Interviewer: What is the target, and where does the binder sit?

Designer: It is a PEP-utilising enzyme C-terminal domain-containing protein from Listeria booriae, possibly just one domain of it. The site spans strands, neighbouring loops and part of a helix. Every structure and binding outcome here is computed, not measured.

Interviewer: The target sequence is: MRSFEGLLDVAQNLTAAYKLNKEREDLVSKVGSKIKEAAACGKDRIHLCGDLQTRVIDMNLTPELANEGFKMMAFVDSIEISWAKK

The starting binder, a nanobody numbered sequentially along its chain, is: QVQLQESGGGLVQAGGSLTLSCAVSGLTFSRYHMGWFRQAPGKEREFVAAIYALDDDTYYTDSVKGRFTISRDNAKNTVFLQMNSLKPEDTAVYYCAAVDYLGIMSTTGKGGYYYWGQGTQVTVSS

This is the structural model for those sequences.
Amino acid sequence: MRSFEGLLDVAQNLTAAYKLNKEREDLVSKVGSKIKEAAACGKDRIHLCGDLQTRVIDMNLTPELANEGFKMMAFVDSIEISWAKK
Amino acid sequence: QVQLQESGGGLVQAGGSLTLSCAVSGLTFSRYHMGWFRQAPGKEREFVAAIYALDDDTYYTDSVKGRFTISRDNAKNTVFLQMNSLKPEDTAVYYCAAVDYLGIMSTTGKGGYYYWGQGTQVTVSS
């Protein structure tokens, strides 16, 4: 028989982890949609500005994009994400 | 311990050429994006050029396009900056910088790059 000792912290931590993960998944989906929309219009890059730029950095999406082969460059007010062929 | 050591700076007349080198130790060089920055007296550090890890693609600030060429030699753990048609406004301390291939390169002097060299002085006389 397990006691309830520590269960409040566990439950609160699981809920917090779920919310953070959902926030990250929503950001990934939004960036992915922007990439797909630009590619469908014949573009080979996008610029993320403002809140999107900040969230992409804060949620640590840049290593995942780099690992998939996207090239990125940070400018003063934007991040460029490129899938142009060399 | 990671070290970035620039060399090749000096005094040159306008229109002349210099090659800067940055020798890198203490990391797996081929897995690092490399960049060159410069800082003139009384000015903020500014981006000059960058070269991507893996595919060696390059990016240049507008004022140096066609005059400067960044390159790398992974066997020598060295990044180069070939500077041609030098102008007095190119006078600055030049720094090399590094960030791993999963990191993001930046055109600003803040953030992005984890390692910096101590700099080499380039002076272009009129």

Take the mutant Y52A+L102G+T107Q. The binder's Y52, in CDR2, lies against target K71 and hydrogen-bonds to the M72 backbone. In CDR3, L102 rests on target A66 and N67, while T107 touches M73 and F75 and hydrogen-bonds to the A74 backbone. Is this a weaker binder?

Designer: Yes, far weaker in the prediction, with no reliable placement on the target. Losing both a ring and a leucine plausibly removes too much packing, but no single swap can be blamed.

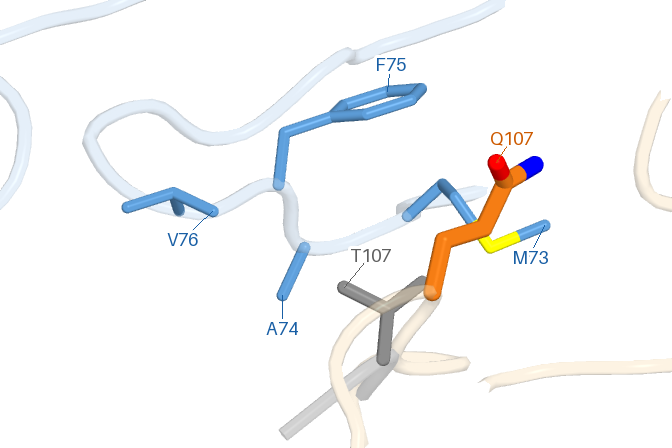
T107Q beside target M73, A74, F75 and V76, with the old side chain gray, the new one orange and target residues blue. Here and below, any dashes link polar atoms that lie close in one sampled model; only those that persist from model to model count as bonds in the text.

Interviewer: In D55W+S106F, binder D55 starts with a salt bridge to target K71, plus packing and a backbone hydrogen bond with K86. Binder S106 only grazes M73 and A74. Does binding improve on the running best, still the starting design?

Designer: No, predicted binding declines steeply, and no dependable pose emerges. Tryptophan cannot supply the salt bridge, and either large ring might crowd the interface.

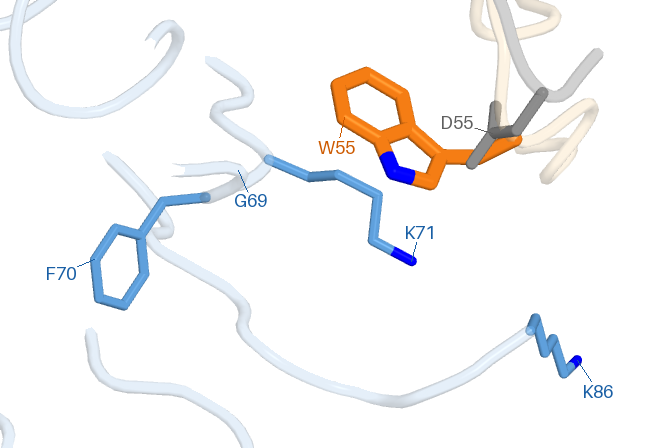
D55W near target G69, F70, K71 and K86.

Interviewer: For A50F+Y59V, binder A50 scarcely reaches target M73, and Y59 covers M73 and F75. Enhancing, neutral or detrimental?

Designer: Neutral, as modelled, so the running best stays. Binder F50, V59 and framework F47 all meet M73. Position 59 loses F75, T107 loses M73, and binder T108 leaves target V76. The gains and losses may cancel.

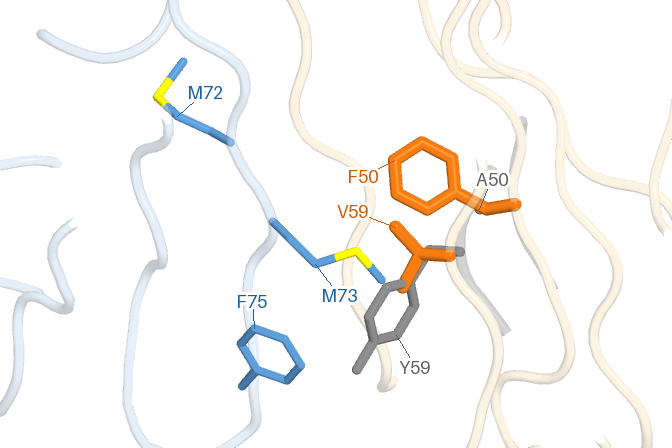
Y59V and A50F with target M72, M73 and F75.

Interviewer: Y52R+L102S+T107K revisits the binder residues on target K71, the helix and A74. What's the verdict?

Designer: Unfavourable, with much weaker predicted binding and no trustworthy pose. Arginine could repel K71, while serine and lysine are poor partners for nonpolar surfaces. Any of these could contribute.

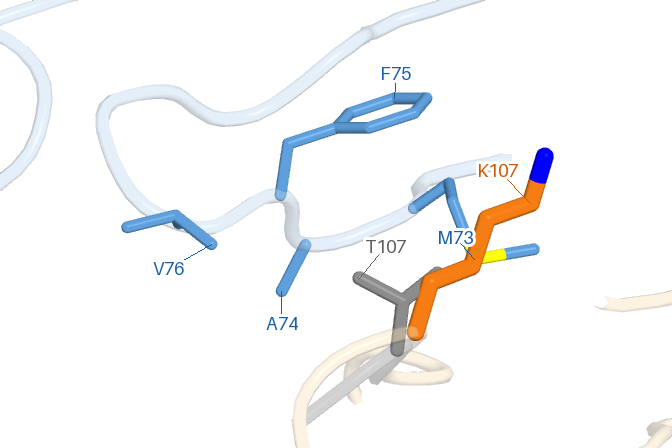
T107K alongside target M73, A74, F75 and V76.

Interviewer: L102G+T107M replaces the leucine on the target helix and the threonine bonded to A74. Does it weaken binding?

Designer: Yes, the prediction is weaker, though a pose survives. G102's backbone hydrogen-bonds to target T62, binder Y101 bonds to N67, and binder I104 trades M72 for I57 and T62. Y59 loses F75. M107 keeps the packing and the backbone pairing with A74, but lacks threonine's hydroxyl bond. That loss, or the rearranged loop, may be the cost.

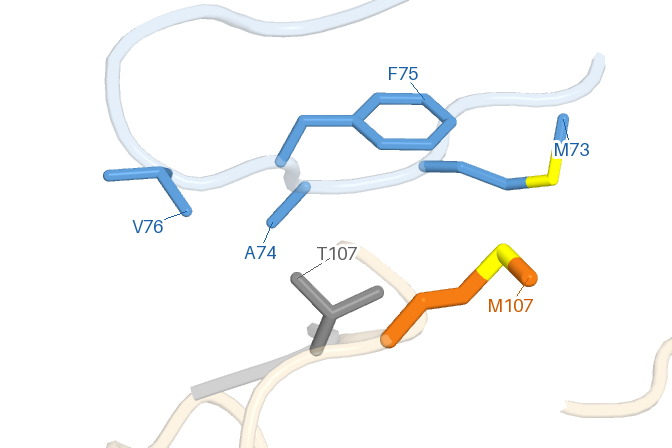
T107M with target M73, A74, F75 and V76.

Interviewer: L102G+M105T+T107M also replaces binder M105, which lies on target M73 and pairs backbones with A74. Is binding improved over the running best?

Designer: No, it is predicted to fall sharply, and the pose becomes uncertain. Only M105T separates this from the previous mutant, so threonine hurts in this background, perhaps because its hydroxyl suits the greasy M73 poorly.

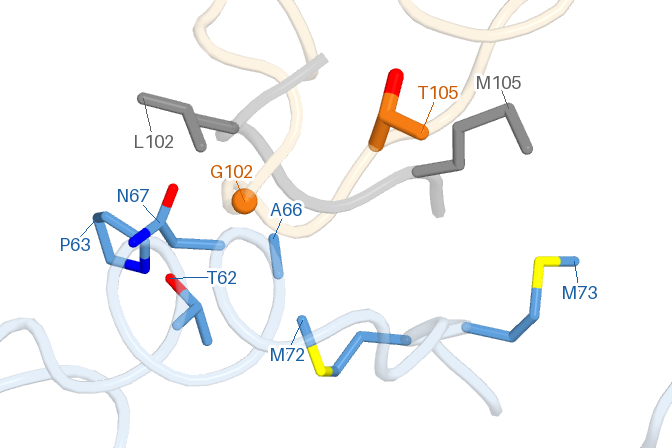
L102G and M105T near target T62, P63, A66, N67, M72 and M73.

Interviewer: Y52I+Y59V replaces the binder's tyrosines on target K71 and on M73 and F75. How would you classify it?

Designer: Strongly detrimental in the prediction, without a credible pose. Y59V is tolerated alongside A50F, so suspicion falls on Y52I, although F50 may have been compensating there.

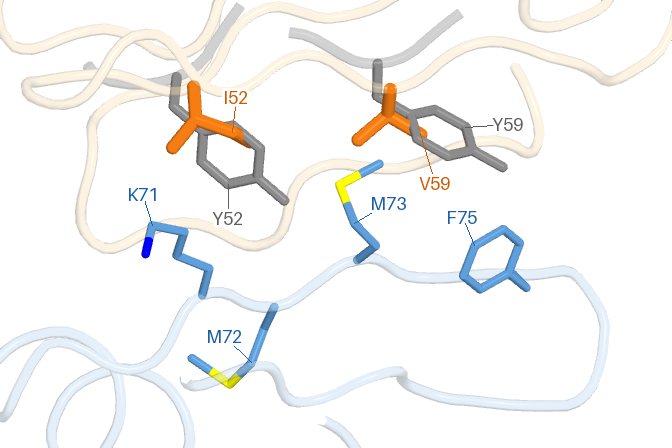
Y52I and Y59V beside target K71, M72, M73 and F75.

Interviewer: And the verdict on Y52N+T107P, at the binder residues that hydrogen-bond to target M72 and A74?

Designer: Unfavourable: far weaker computed binding and no settled placement. Proline has neither a backbone NH nor a hydroxyl to offer A74, and asparagine lacks a ring to lay against K71. Either could matter.

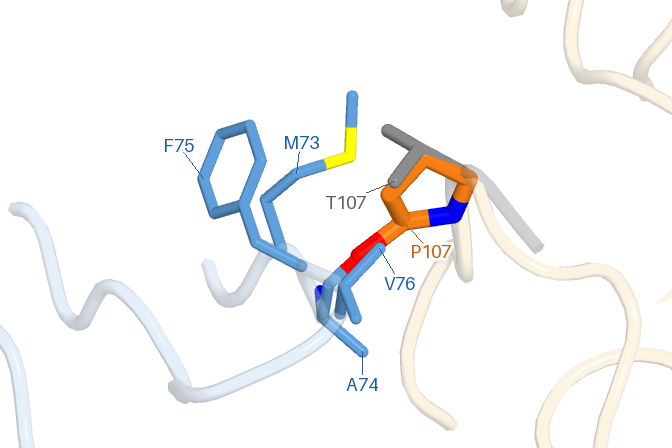
T107P next to target M73, A74, F75 and V76.

Interviewer: Y52M+L102I puts hydrophobic replacements at the binder positions on target K71 and on A66 and N67. Is it weaker?

Designer: Yes, much weaker as predicted, and again no pose is convincing. Hydrophobicity alone seems insufficient. Position 52 may need a flat ring, or isoleucine's branching may fit poorly at 102.

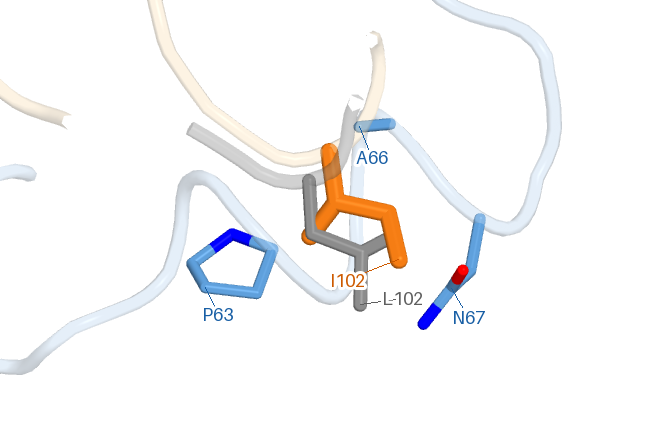
L102I facing target P63, A66 and N67.

Interviewer: D57H+L102A+S106T changes binder D57, which salt-bridges target K71, along with L102 on the helix and S106 at the edge of M73 and A74. Does it improve on the running best?

Designer: No, expected binding drops a long way, with no reliable pose. Removing an acid beside K71 while trimming the helix contact is a plausible cause.

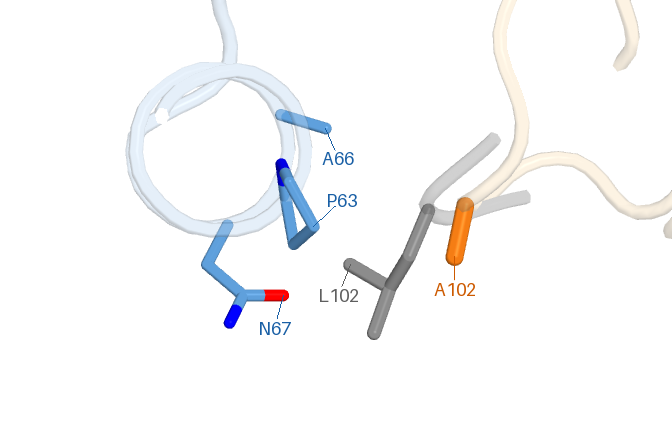
L102A facing target P63, A66 and N67.

Interviewer: In D56E+M105V, binder D56 only brushes target K86, and M105 sits on M73, backbone-paired with A74. Enhancing, neutral or detrimental?

Designer: Enhancing, by prediction, and both swaps enter the running best. V105 keeps those contacts and adds backbone pairing with M72. Binder Y52 gains M73, and I104 gains T62. E56 remains peripheral, so valine is the likelier contributor, though it isn't isolated. Valine favors an extended strand and has threonine's shape without the polar hydroxyl.

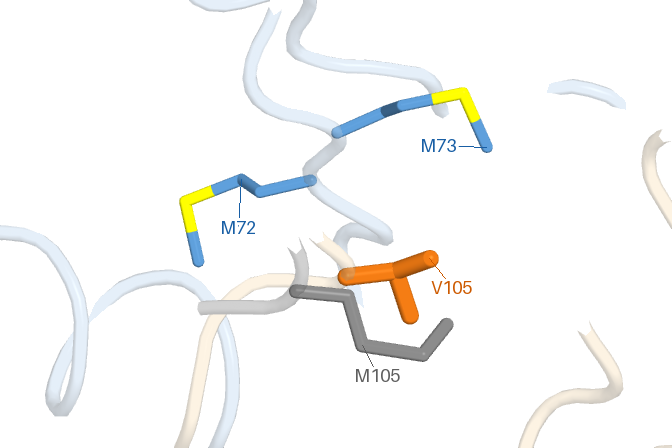
M105V against target M72 and M73.

Interviewer: What's the verdict on Y52W+D55W+D57E? Binder Y52 now touches target K71 and M73 and bonds to M72. Both aspartates salt-bridge K71, and D55 also holds K86.

Designer: Unfavourable, with far weaker modelled binding. W52 keeps the packing but not the M72 bond, and E57 packs against K71 and keeps its salt bridge. W55 retains only the backbone bond to K86, so the missing charge at 55 is a likely cost.

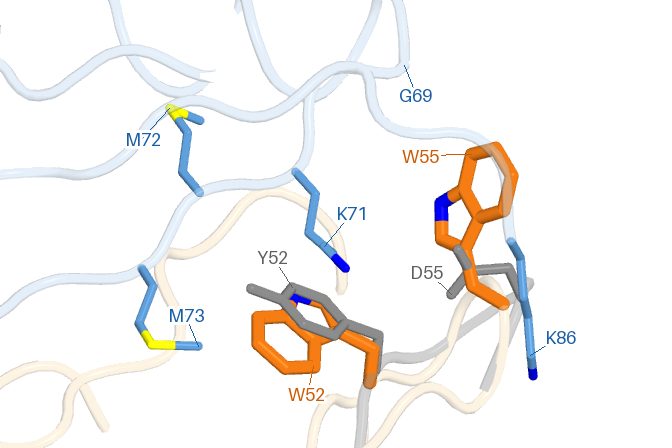
Y52W and D55W among target G69, K71, M72, M73 and K86.

Interviewer: Y52W+D55N+S106D changes the same tyrosine, the D55 that holds target K71 and K86, and binder S106, which just skims A74. Is this weaker?

Designer: Yes, weaker in the prediction. W52 again packs without the M72 bond, D106 meets A74, and binder D57 leans on K71. N55 keeps just the backbone bond to K86. Asparagine is nearly aspartate's shape, which hints that charge matters, but W52 is common to both of these mutants.

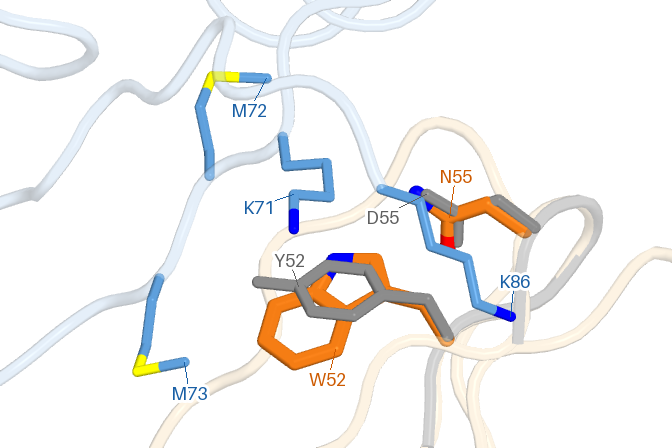
Y52W and D55N with target K71, M72, M73 and K86.

Interviewer: Y52F+I104P changes that tyrosine on K71 and M73, with its bond to M72, and binder I104, which nestles against target T62, M72, M73 and A74. Does binding improve?

Designer: Yes, predicted binding improves, and this becomes the running best. F52 keeps the packing without the hydrogen bond, so the hydroxyl appears dispensable. P104 keeps isoleucine's contacts and adds I79, although L102 leaves A66 and N67, and T107 leaves M73. Proline may stiffen the loop in a useful shape, but the pair shares the credit.

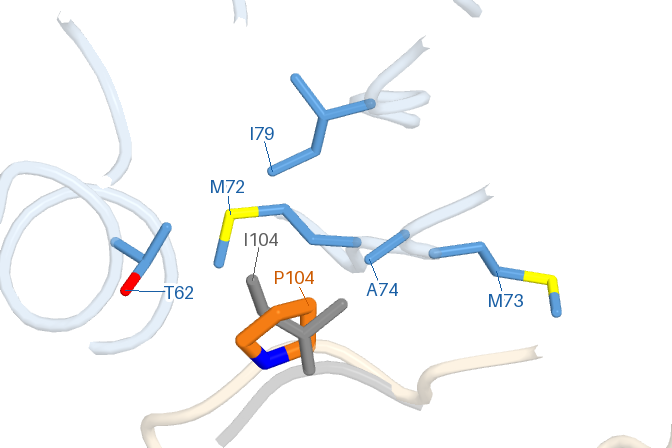
I104P amid target T62, M72, M73, A74 and I79.

Interviewer: How do you classify Y59L+S106N, where binder Y59 spans target M73 and F75, and S106 hardly touches A74?

Designer: Markedly detrimental, as computed. L59 reaches only M73, N106 presses on A74, and binder V105 loses its M73 packing. Extra bulk at 106 may disturb the paired strand. Losing F75 is a less complete explanation, since the neutral A50F+Y59V loses it too.

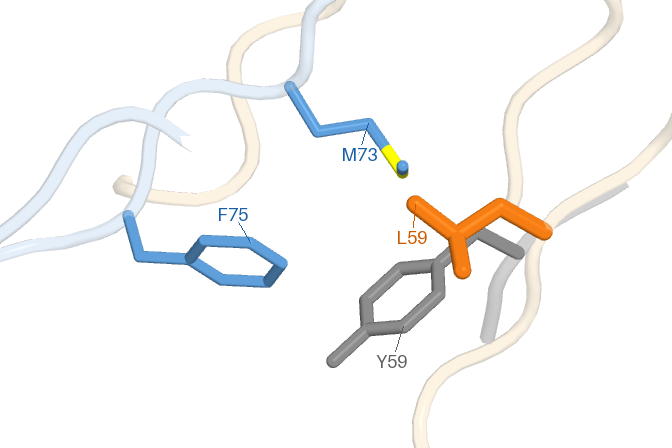
Y59L beside target M73 and F75.

Interviewer: What's the verdict on F52E+P104L? Binder F52 rests on target K71 and M73, and P104 fits among T62, M72, M73, A74 and I79.

Designer: Unfavourable, with far weaker expected binding and no dependable pose. Glutamate could attract K71, yet every mutant so far without a ring at 52 loses its pose. Leucine also gives up proline's rigidity.

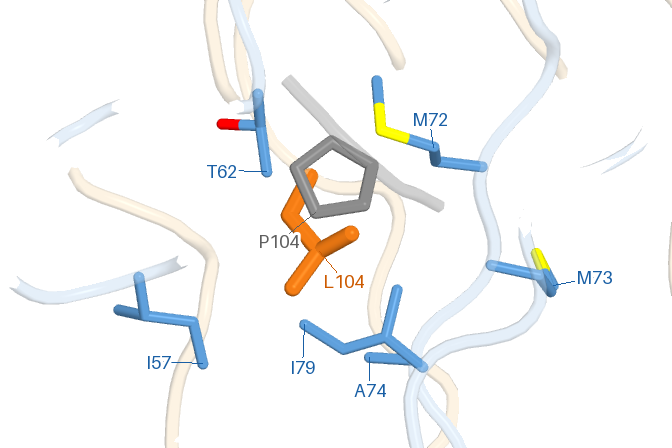
P104L near target I57, T62, M72, M73, A74 and I79.

Interviewer: D57W+P104W replaces that proline and binder D57, which salt-bridges target K71 and touches K86. Does it make a weaker binder?

Designer: Yes, considerably weaker in the prediction. W57 spreads over K71, A84, K85 and K86, but the salt bridge goes, and binder D55 stops packing on K86. W104 gains V56 and a hydrogen bond to T62 while losing A74. The added surface apparently cannot replace charge pairing and a compact fit.

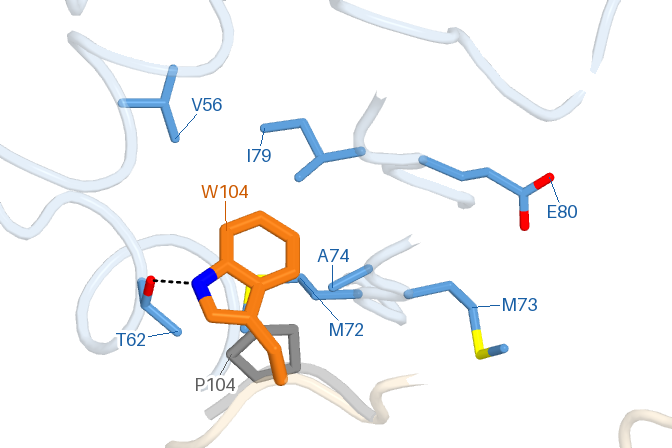
P104W among target V56, T62, M72, M73, A74, I79 and E80.

Interviewer: In Y59R+Y101H+Y113D, binder Y59 lies on target M73 and F75, Y101 grazes A66 and N67, and Y113 has no lasting contact. Is binding improved over the running best?

Designer: Yes, predicted binding improves, and all three swaps carry forward. R59 touches M73 but sits near the like-charged target R45 and K71. H101 just brushes A66, and D113 makes no stable contact. Binder F47 gains M73 as F52 and P104 lose it, and T108 leaves V76. These contacts don't explain the gain.

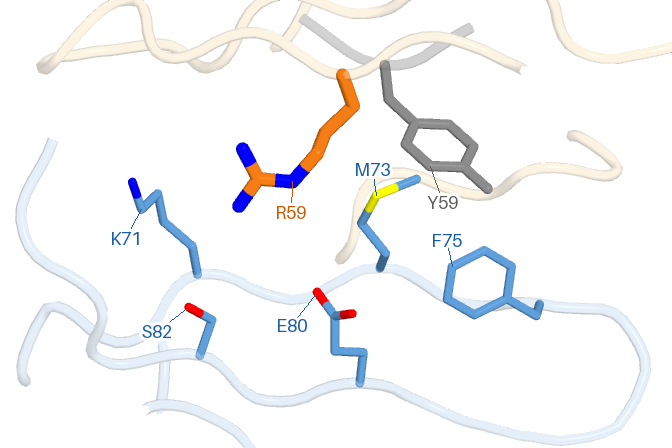
Y59R with target K71, M73, F75, E80 and S82.

Interviewer: R59Y+T107S changes the binder's arginine on target M73 and the threonine that touches F75 and bonds to A74. Enhancing, neutral or detrimental?

Designer: Heavily detrimental in the model. Y59 regains F75, S107 keeps threonine's contacts, and F52 replaces F47 on M73. Nothing there accounts for so large a drop. Arginine, threonine's methyl group or both may matter.

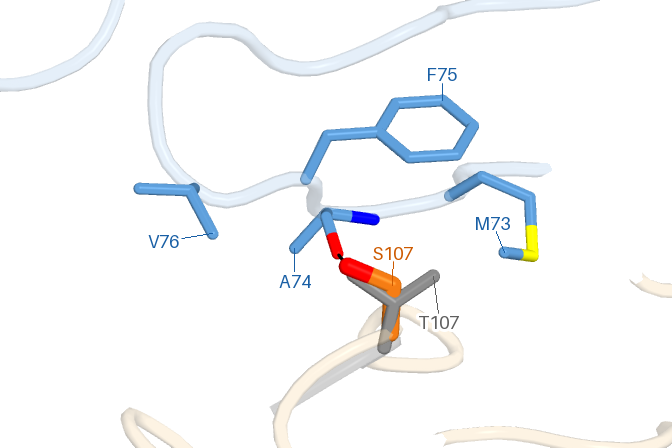
T107S beside target M73, A74, F75 and V76.

Interviewer: Which design is best overall?

Designer: The one carrying Y52F+D56E+Y59R+Y101H+I104P+M105V+Y113D. It is predicted to bind far better than the start, with a confidently modelled interface. Its sequence is: QVQLQESGGGLVQAGGSLTLSCAVSGLTFSRYHMGWFRQAPGKEREFVAAIFALDEDTRYTDSVKGRFTISRDNAKNTVFLQMNSLKPEDTAVYYCAAVDHLGPVSTTGKGGDYYWGQGTQVTVSS

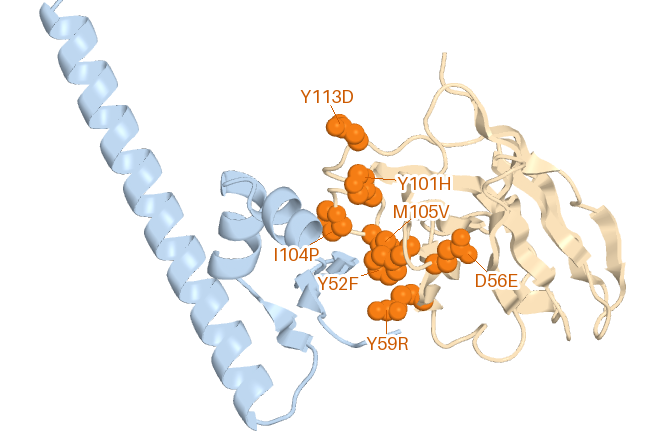
The whole final complex, with the target pale blue, the binder pale orange and side chains that differ from the start as orange spheres.

Interviewer: So what does this target want from a binder?

Designer: The predictions favor a CDR3 that pairs backbones with target M72 and A74. That goes with compact, nonpolar valine at binder 105, threonine at 107 bonding to A74 and touching F75, and proline at 104 against T62, M72 and A74. L102 ends up on target P63, while binder F47, R59 and V105 cover M73, though the arginine's contribution is unexplained. Target K71 is best served by a phenyl ring at binder 52 and acids at 55 and 57, which also hold K86.

They disfavor non-aromatic residues at 52, losing either acid, tryptophan at 52 or 104, threonine at 105, enlarging S106, and replacing L102 or T107. Because the swaps come in groups, most of these preferences remain inferences.